The starting design was a nanobody that sat against a y4mF family transcriptional regulator from Pseudomonadaceae, with its CDR2 on a helix and its CDR3 along the target's C-terminal tail.

Target: MTPEQCAAARALLRWDQATLAEHAGVTRQTISSFERGARTLHPASHDGVEAAFIAAGVEFVENRGVILAKEEE

Starting nanobody: QVQLVEYGGGSVQAGGYLRLSCVASGSISRIRAIGWYRQAPGKERELVASILSNGYLVYADSVKGRFTISRDNAKNTVYLQMNSLKPEDTAVYYCAAVVLSGTLQRYWGQGTQVTVSS

This is the structural model for those sequences.
Amino acid sequence: MTPEQCAAARALLRWDQATLAEHAGVTRQTISSFERGARTLHPASHDGVEAAFIAAGVEFVENRGVILAKEEE
Amino acid sequence: QVQLVEYGGGSVQAGGYLRLSCVASGSISRIRAIGWYRQAPGKERELVASILSNGYLVYADSVKGRFTISRDNAKNTVYLQMNSLKPEDTAVYYCAAVVLSGTLQRYWGQGTQVTVSS
């Protein structure tokens, strides 16, 4: 997951950085620094962020895309 | 197609507990995540807790330490143990499953009411 994919996934879910941080078990500053490209995520933090997105219905396409789940009845 | 049926909702006093169950059926082998959302009147539906297919757990901060999600794969059932309930936990609780099978899809149960009185 790249910084750009993280920001795009948040946009698809209408989540701010604080909301993502809450579900991922990290600080908002961790998300902010990662999305600016200032720092990489520690592996555990990266796993937590990806897990939060997957739980919310986002899938990542390699390093180039994000998709949002279609709602079913 | 995936069908989800919730059980275990009801009314309790603050400080009480409830256990919700979600029974999944249909094409369940491709579930990526299954868990619980809740929606209080006048609010947006919010993620409460989820289990990923790899076993990773996700919780909302507001429920950490009070709620525990678990699953029984033999019964295709996911549980939400809700302890130390607060009036703020009052909502309709929905089971949801994210499935990757050709396309990425999210399925919802009908919901079960949880009411916590002071």

All structures and outcomes here were computed, with no measured affinities behind them. Numbering ran sequentially along each chain, without an antibody scheme.

The binder's Arg32, Ala33 and Leu52 gathered around target Ile54, and Arg32 formed a salt bridge with target Glu59. In CDR3, Leu104 and Arg106 paired backbone to backbone with the tail.

Round one put histidine in place of Arg32 and isoleucine in place of Leu52. Computed against the start, this was strongly negative for binding. No reliable pose emerged. Histidine, shorter and mostly neutral, probably gave up the bridge to target Glu59, though isoleucine could also have disturbed the helix packing.

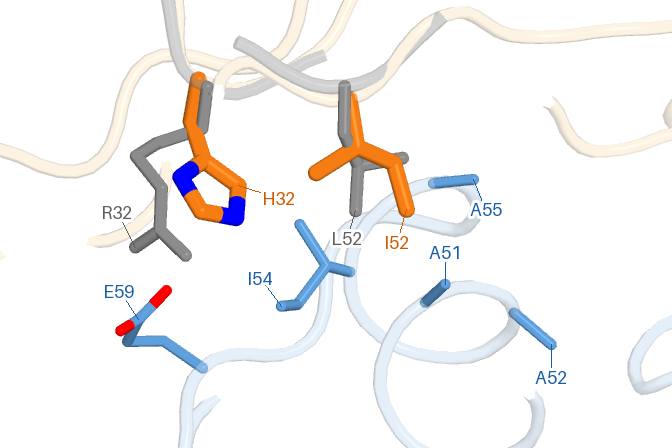
Histidine in place of Arg32 and isoleucine in place of Leu52, overlaid on the earlier pose, with old side chains gray, new ones orange and target residues, including Ile54 and Glu59, blue. Dashes in these pictures mark polar contacts in a single prediction; only those that persist from model to model count as bonds in the text.

With arginine in place of Ser50 and phenylalanine in place of Tyr56, round two was predicted to give the target a far looser partner. The binder could not be placed with confidence. Ser50 had only grazed target Ala55, so arginine may have lacked room, while phenylalanine may have forfeited Tyr56's hydrogen bond to the backbone of target Gly48.

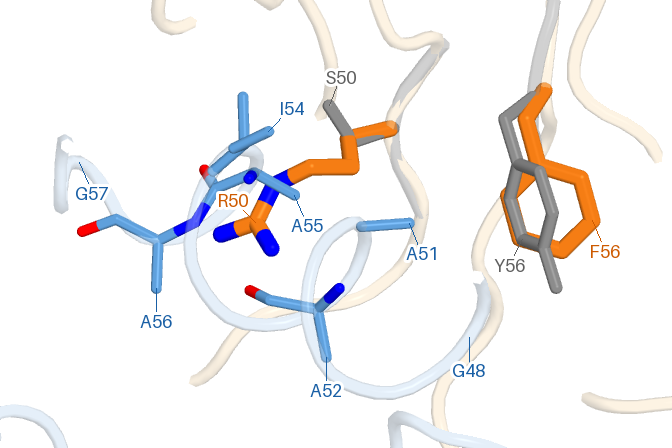
Arginine in place of Ser50 and phenylalanine in place of Tyr56, overlaid near target Gly48 and Ala55.

Round three, asparagine in place of Ala33, seemed to hurt predicted binding badly. The pose became uncertain, perhaps because a polar amide suited the greasy target Ile54 less than alanine's methyl group had.

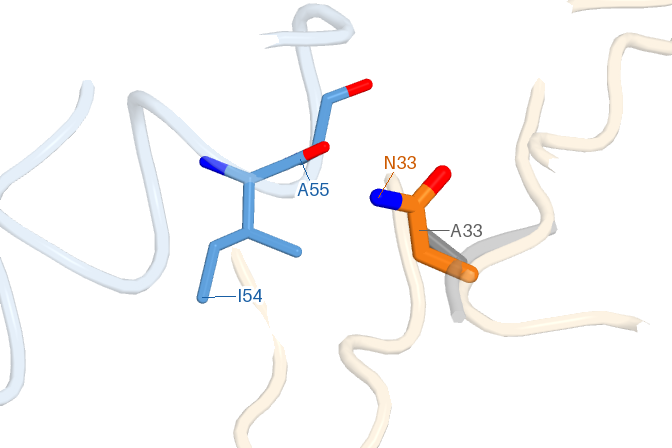
Asparagine in place of Ala33, overlaid near target Ile54 and Ala55.

In round four, alanine in place of Leu104 computed as strongly negative for binding. Leucine had nestled against target Val58, Glu59, Ile67 and Ala69. No convincing pose survived its trimming, suggesting that this arrangement needed it as a hydrophobic anchor.

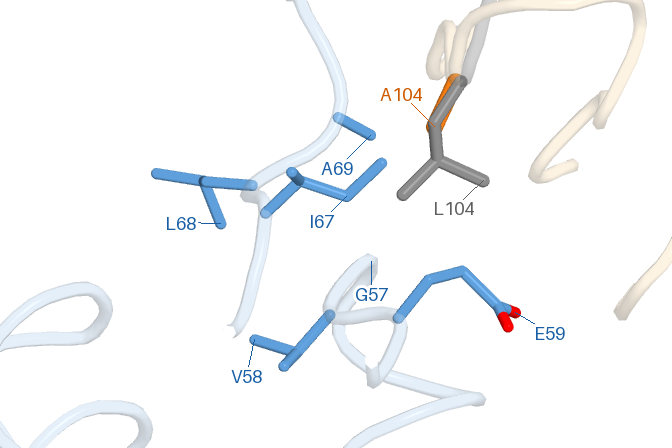
Alanine in place of Leu104, beside target Val58, Ile67 and Ala69.

Round five put tyrosine in place of both Leu104 and Arg106, and isoleucine in place of Tyr107. The target was predicted to find this a much looser partner. The leucine anchor, the salt bridge to target Glu71 and the ring against target Glu72 all changed together, and no dependable pose showed which mattered.

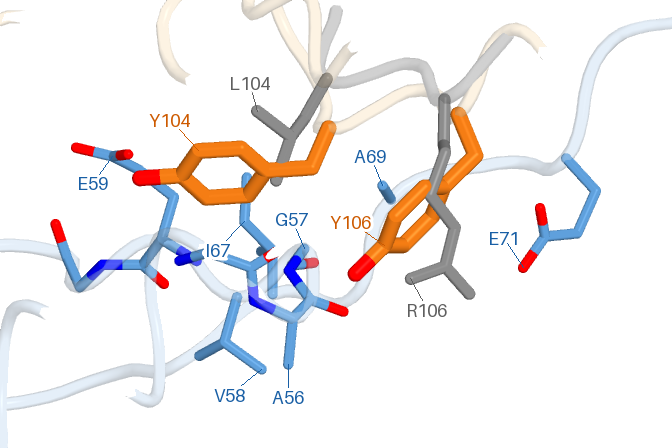
Tyrosine in place of Leu104 and Arg106, overlaid near target Ile67 and Glu71.

Round six brought arginine in place of Leu52, alanine in place of Leu104 and serine in place of Gln105. This seemed to help predicted binding, and all three entered the running best.

The pose shifted. Where Leu52 had leaned on the helix, Arg52 bridged to the acidic target Glu59. Binder Arg32 left target Ile54 and hydrogen-bonded to the backbone of target Phe60. Ala104 still touched target Ile67 and Ala69 and kept its backbone bond, while Ser105 preserved glutamine's hydrogen bond to target Glu72. Alanine had failed alone, so the new arrangement apparently depended less on leucine's bulk, but no single substitution could claim the gain.

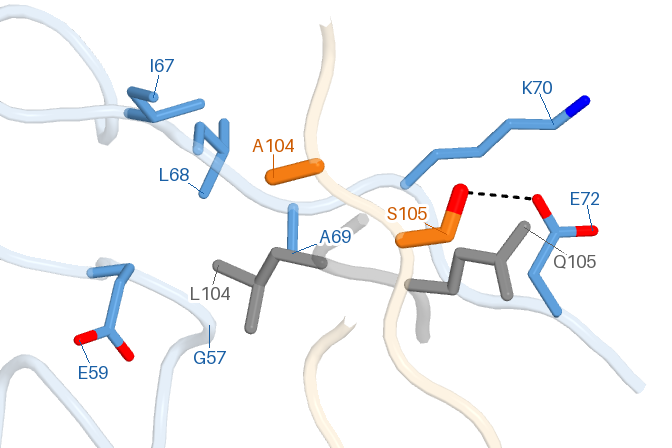
Alanine in place of Leu104 and serine in place of Gln105, beside target Ile67, Lys70 and Glu72.

Round seven tried histidine in place of Arg32 and methionine in place of binder Val58. Computed against the running best, it was negative for binding. Histidine hydrogen-bonded to target Glu59 but lost the salt bridge and the bond to target Phe60. Methionine exchanged target Ile54 for Asp47 and Glu50, plausibly poorer company for a nonpolar chain.

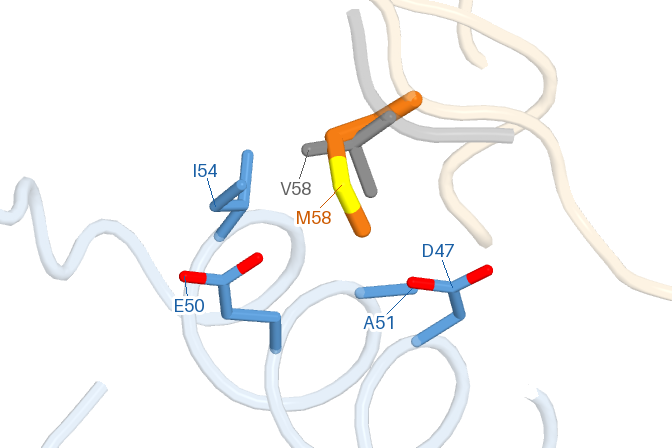
Methionine in place of binder Val58, beside target Asp47, Glu50 and Ile54.

Given serine in place of Arg52 and arginine in place of Val98, in round eight, the binder was expected to be a far looser partner. It found no clear pose. Serine could not reproduce the bridge to target Glu59, and arginine at 98, where valine had brushed that glutamate, evidently did not compensate.

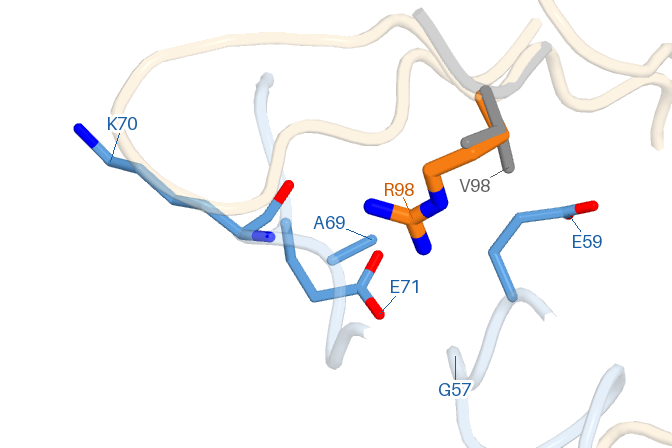
Arginine in place of Val98, overlaid near target Glu59 and Ala69.

Round nine, glycine in place of Ser105, appeared to damage modelled binding severely. The binder adopted a different pose, with glycine skimming target Ile54. Losing serine's hold on target Glu72, or making the loop more flexible, may have unseated CDR3.

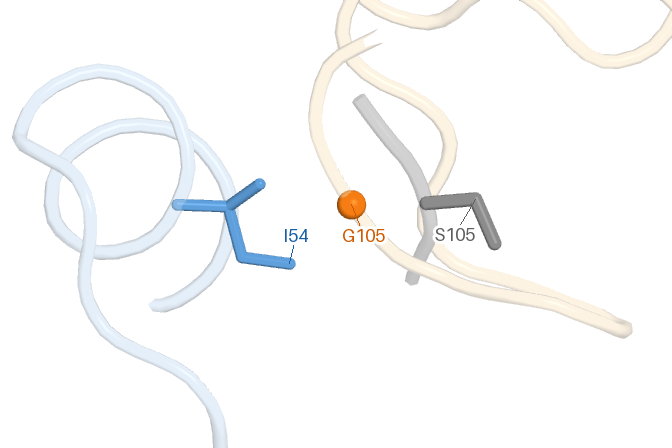
Glycine in place of Ser105, near target Ile54, with the old binder overlaid on the new pose.

Round ten returned to asparagine in place of Ala33. The computed outcome was positive for binding, and the substitution was kept. Since the shift in round six, alanine had lain just within reach of target Glu59, and asparagine now hydrogen-bonded to it. Binder Arg52 also gained a bridge to target Glu50. The amide that failed in round three had apparently found a suitable neighbour.

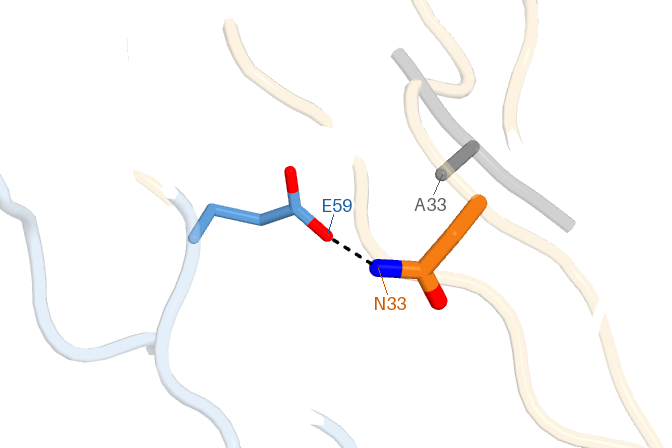
Asparagine in place of Ala33, beside target Glu59.

With threonine in place of Arg52, round eleven offered the target a partner predicted to be looser. Short and uncharged, threonine scarcely reached target Ile54 and lost the bridges to target Glu50 and Glu59. A new hydrogen bond from binder Ser53 to that Glu59 seemed insufficient compensation.

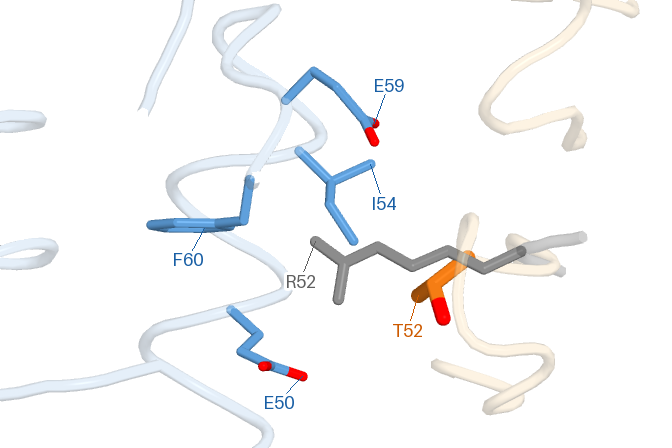
Threonine in place of Arg52, beside target Glu50, Ile54 and Glu59.

Round twelve combined arginine in place of Tyr56, isoleucine in place of Val98 and histidine in place of Arg106, and seemed to hurt predicted binding greatly. Tyr56 had hydrogen-bonded to target Asp47, Val98 had rested on target Glu59 and Ala69, and Arg106 had linked the helix backbone to target Glu71. Histidine probably could not span that gap, but without a trustworthy pose the cause stayed open.

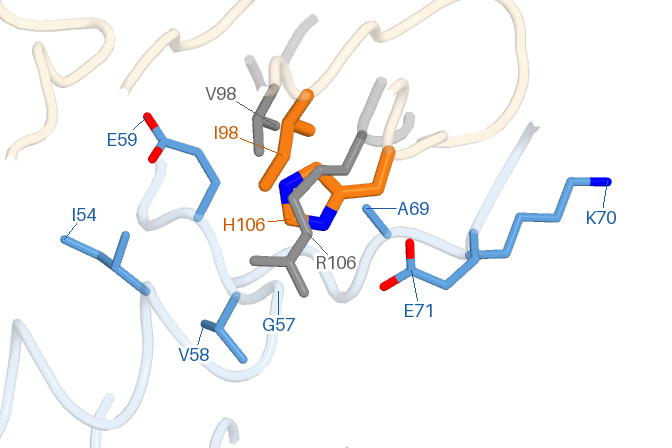
Histidine in place of Arg106 and isoleucine in place of Val98, near target Glu59 and Glu71.

In round thirteen, threonine in place of Val98 and methionine in place of Leu100 computed as positive for binding, and both joined the running best. Threonine eased away from target Glu59 and Ala69, while methionine kept leucine's contact with target Ile67 and also reached Glu59. Its flexible length may have helped, though neither substitution was tried alone.

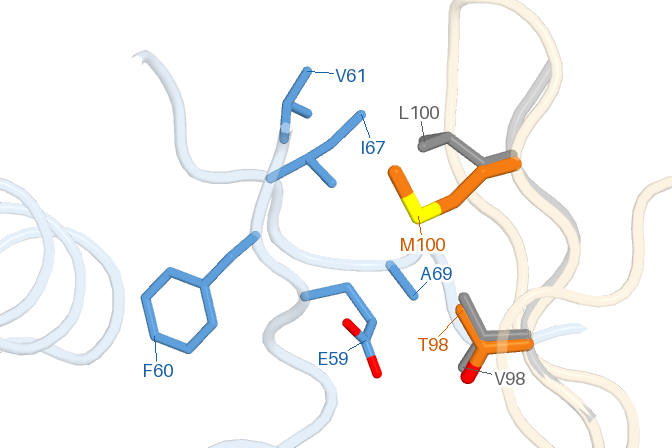
Methionine in place of Leu100 and threonine in place of Val98, beside target Glu59 and Ile67.

Round fourteen put tyrosine in place of Asn33, valine in place of Met100 and leucine in place of Arg106. The prediction was a much looser partner, with no settled pose. Tyrosine may have crowded target Glu59, valine had less reach toward target Ile67, and leucine offered target Glu71 no charge.

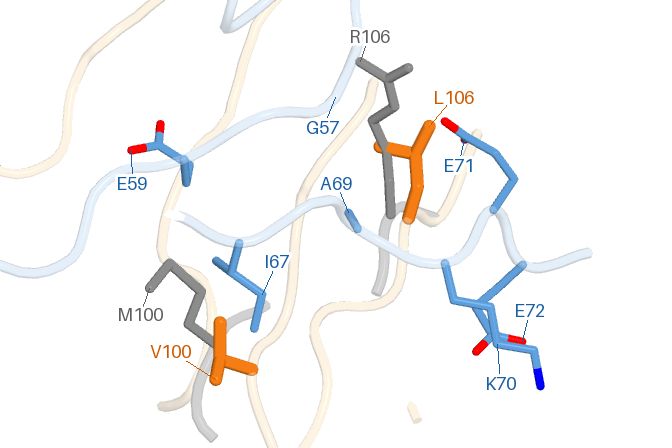
Leucine in place of Arg106 and valine in place of Met100, overlaid near target Ile67 and Glu71.

Round fifteen, with leucine in place of Asn33, isoleucine in place of Thr103 and arginine in place of Ser105, seemed to weaken modelled binding sharply. Leucine touched target Glu59 without hydrogen-bonding, and isoleucine met target Lys70. Arginine gained a bridge to target Glu72 but sat near that positively charged lysine, which may have offset the benefit.

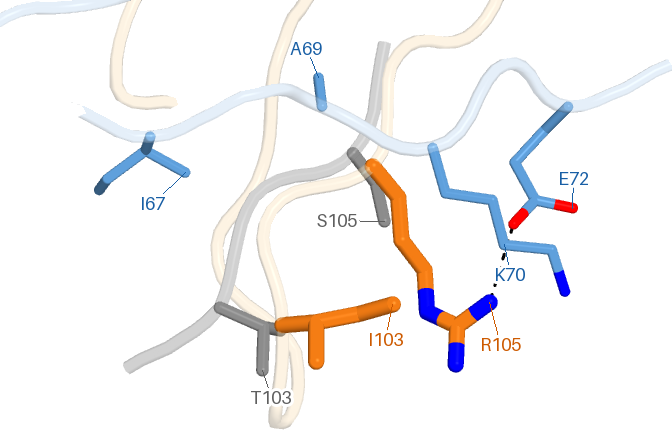
Arginine in place of Ser105 and isoleucine in place of Thr103, beside target Lys70 and Glu72.

Round sixteen tried leucine in place of Arg52, methionine in place of Thr103 and lysine in place of Ser105. Computed against the running best, it was strongly negative for binding. Leucine settled on target Ile54 and methionine on target Lys70, but the bridges from position 52 vanished, as did the hydrogen bond from 105 to target Glu72. Packing apparently could not replace those polar contacts.

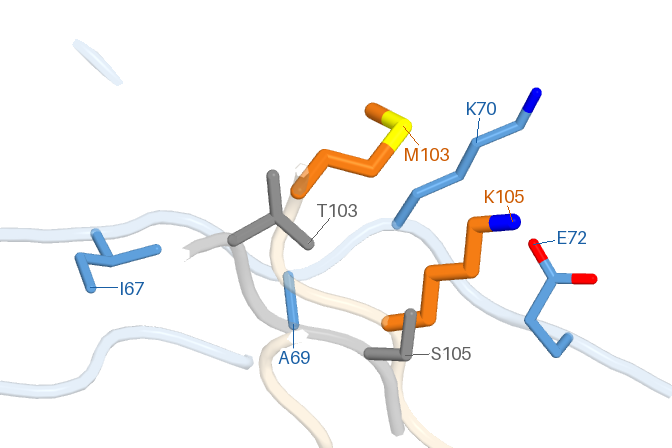
Lysine in place of Ser105 and methionine in place of Thr103, beside target Lys70 and Glu72.

The best design overall came from round thirteen, carrying Asn33, Arg52, Thr98, Met100, Ala104 and Ser105. It had a confidently modelled interface and was predicted to bind far better than the start.

Final nanobody: QVQLVEYGGGSVQAGGYLRLSCVASGSISRIRNIGWYRQAPGKERELVASIRSNGYLVYADSVKGRFTISRDNAKNTVYLQMNSLKPEDTAVYYCAATVMSGTASRYWGQGTQVTVSS

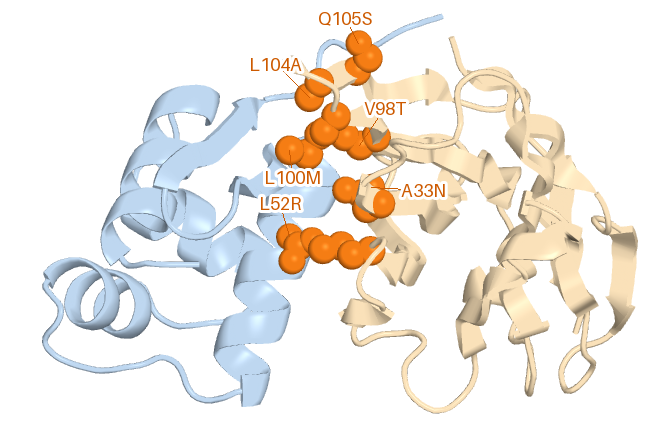
The final complex, with the target pale blue, the binder pale orange and substituted side chains as orange spheres.

What the predictions favored was a binder that met this target's acidic residues with well-placed charges and hydrogen-bond donors. Binder Arg32, Asn33 and Arg52 converged on target Glu59, with Arg52 also reaching target Glu50. Binder Arg106 joined the helix to target Glu71, while small, polar Ser105 held target Glu72 and Tyr56 held target Asp47. Nonpolar side chains completed the fit, with binder Leu47 and Val58 on the helix, and Met100 and Ala104 on target Ile67.

The predictions went against designs that replaced those arginines or put glycine or a long basic residue at 105, although most of that evidence came from combined substitutions. At positions 33 and 104, the favored side chain depended on the rest of the design, probably through how the binder sat.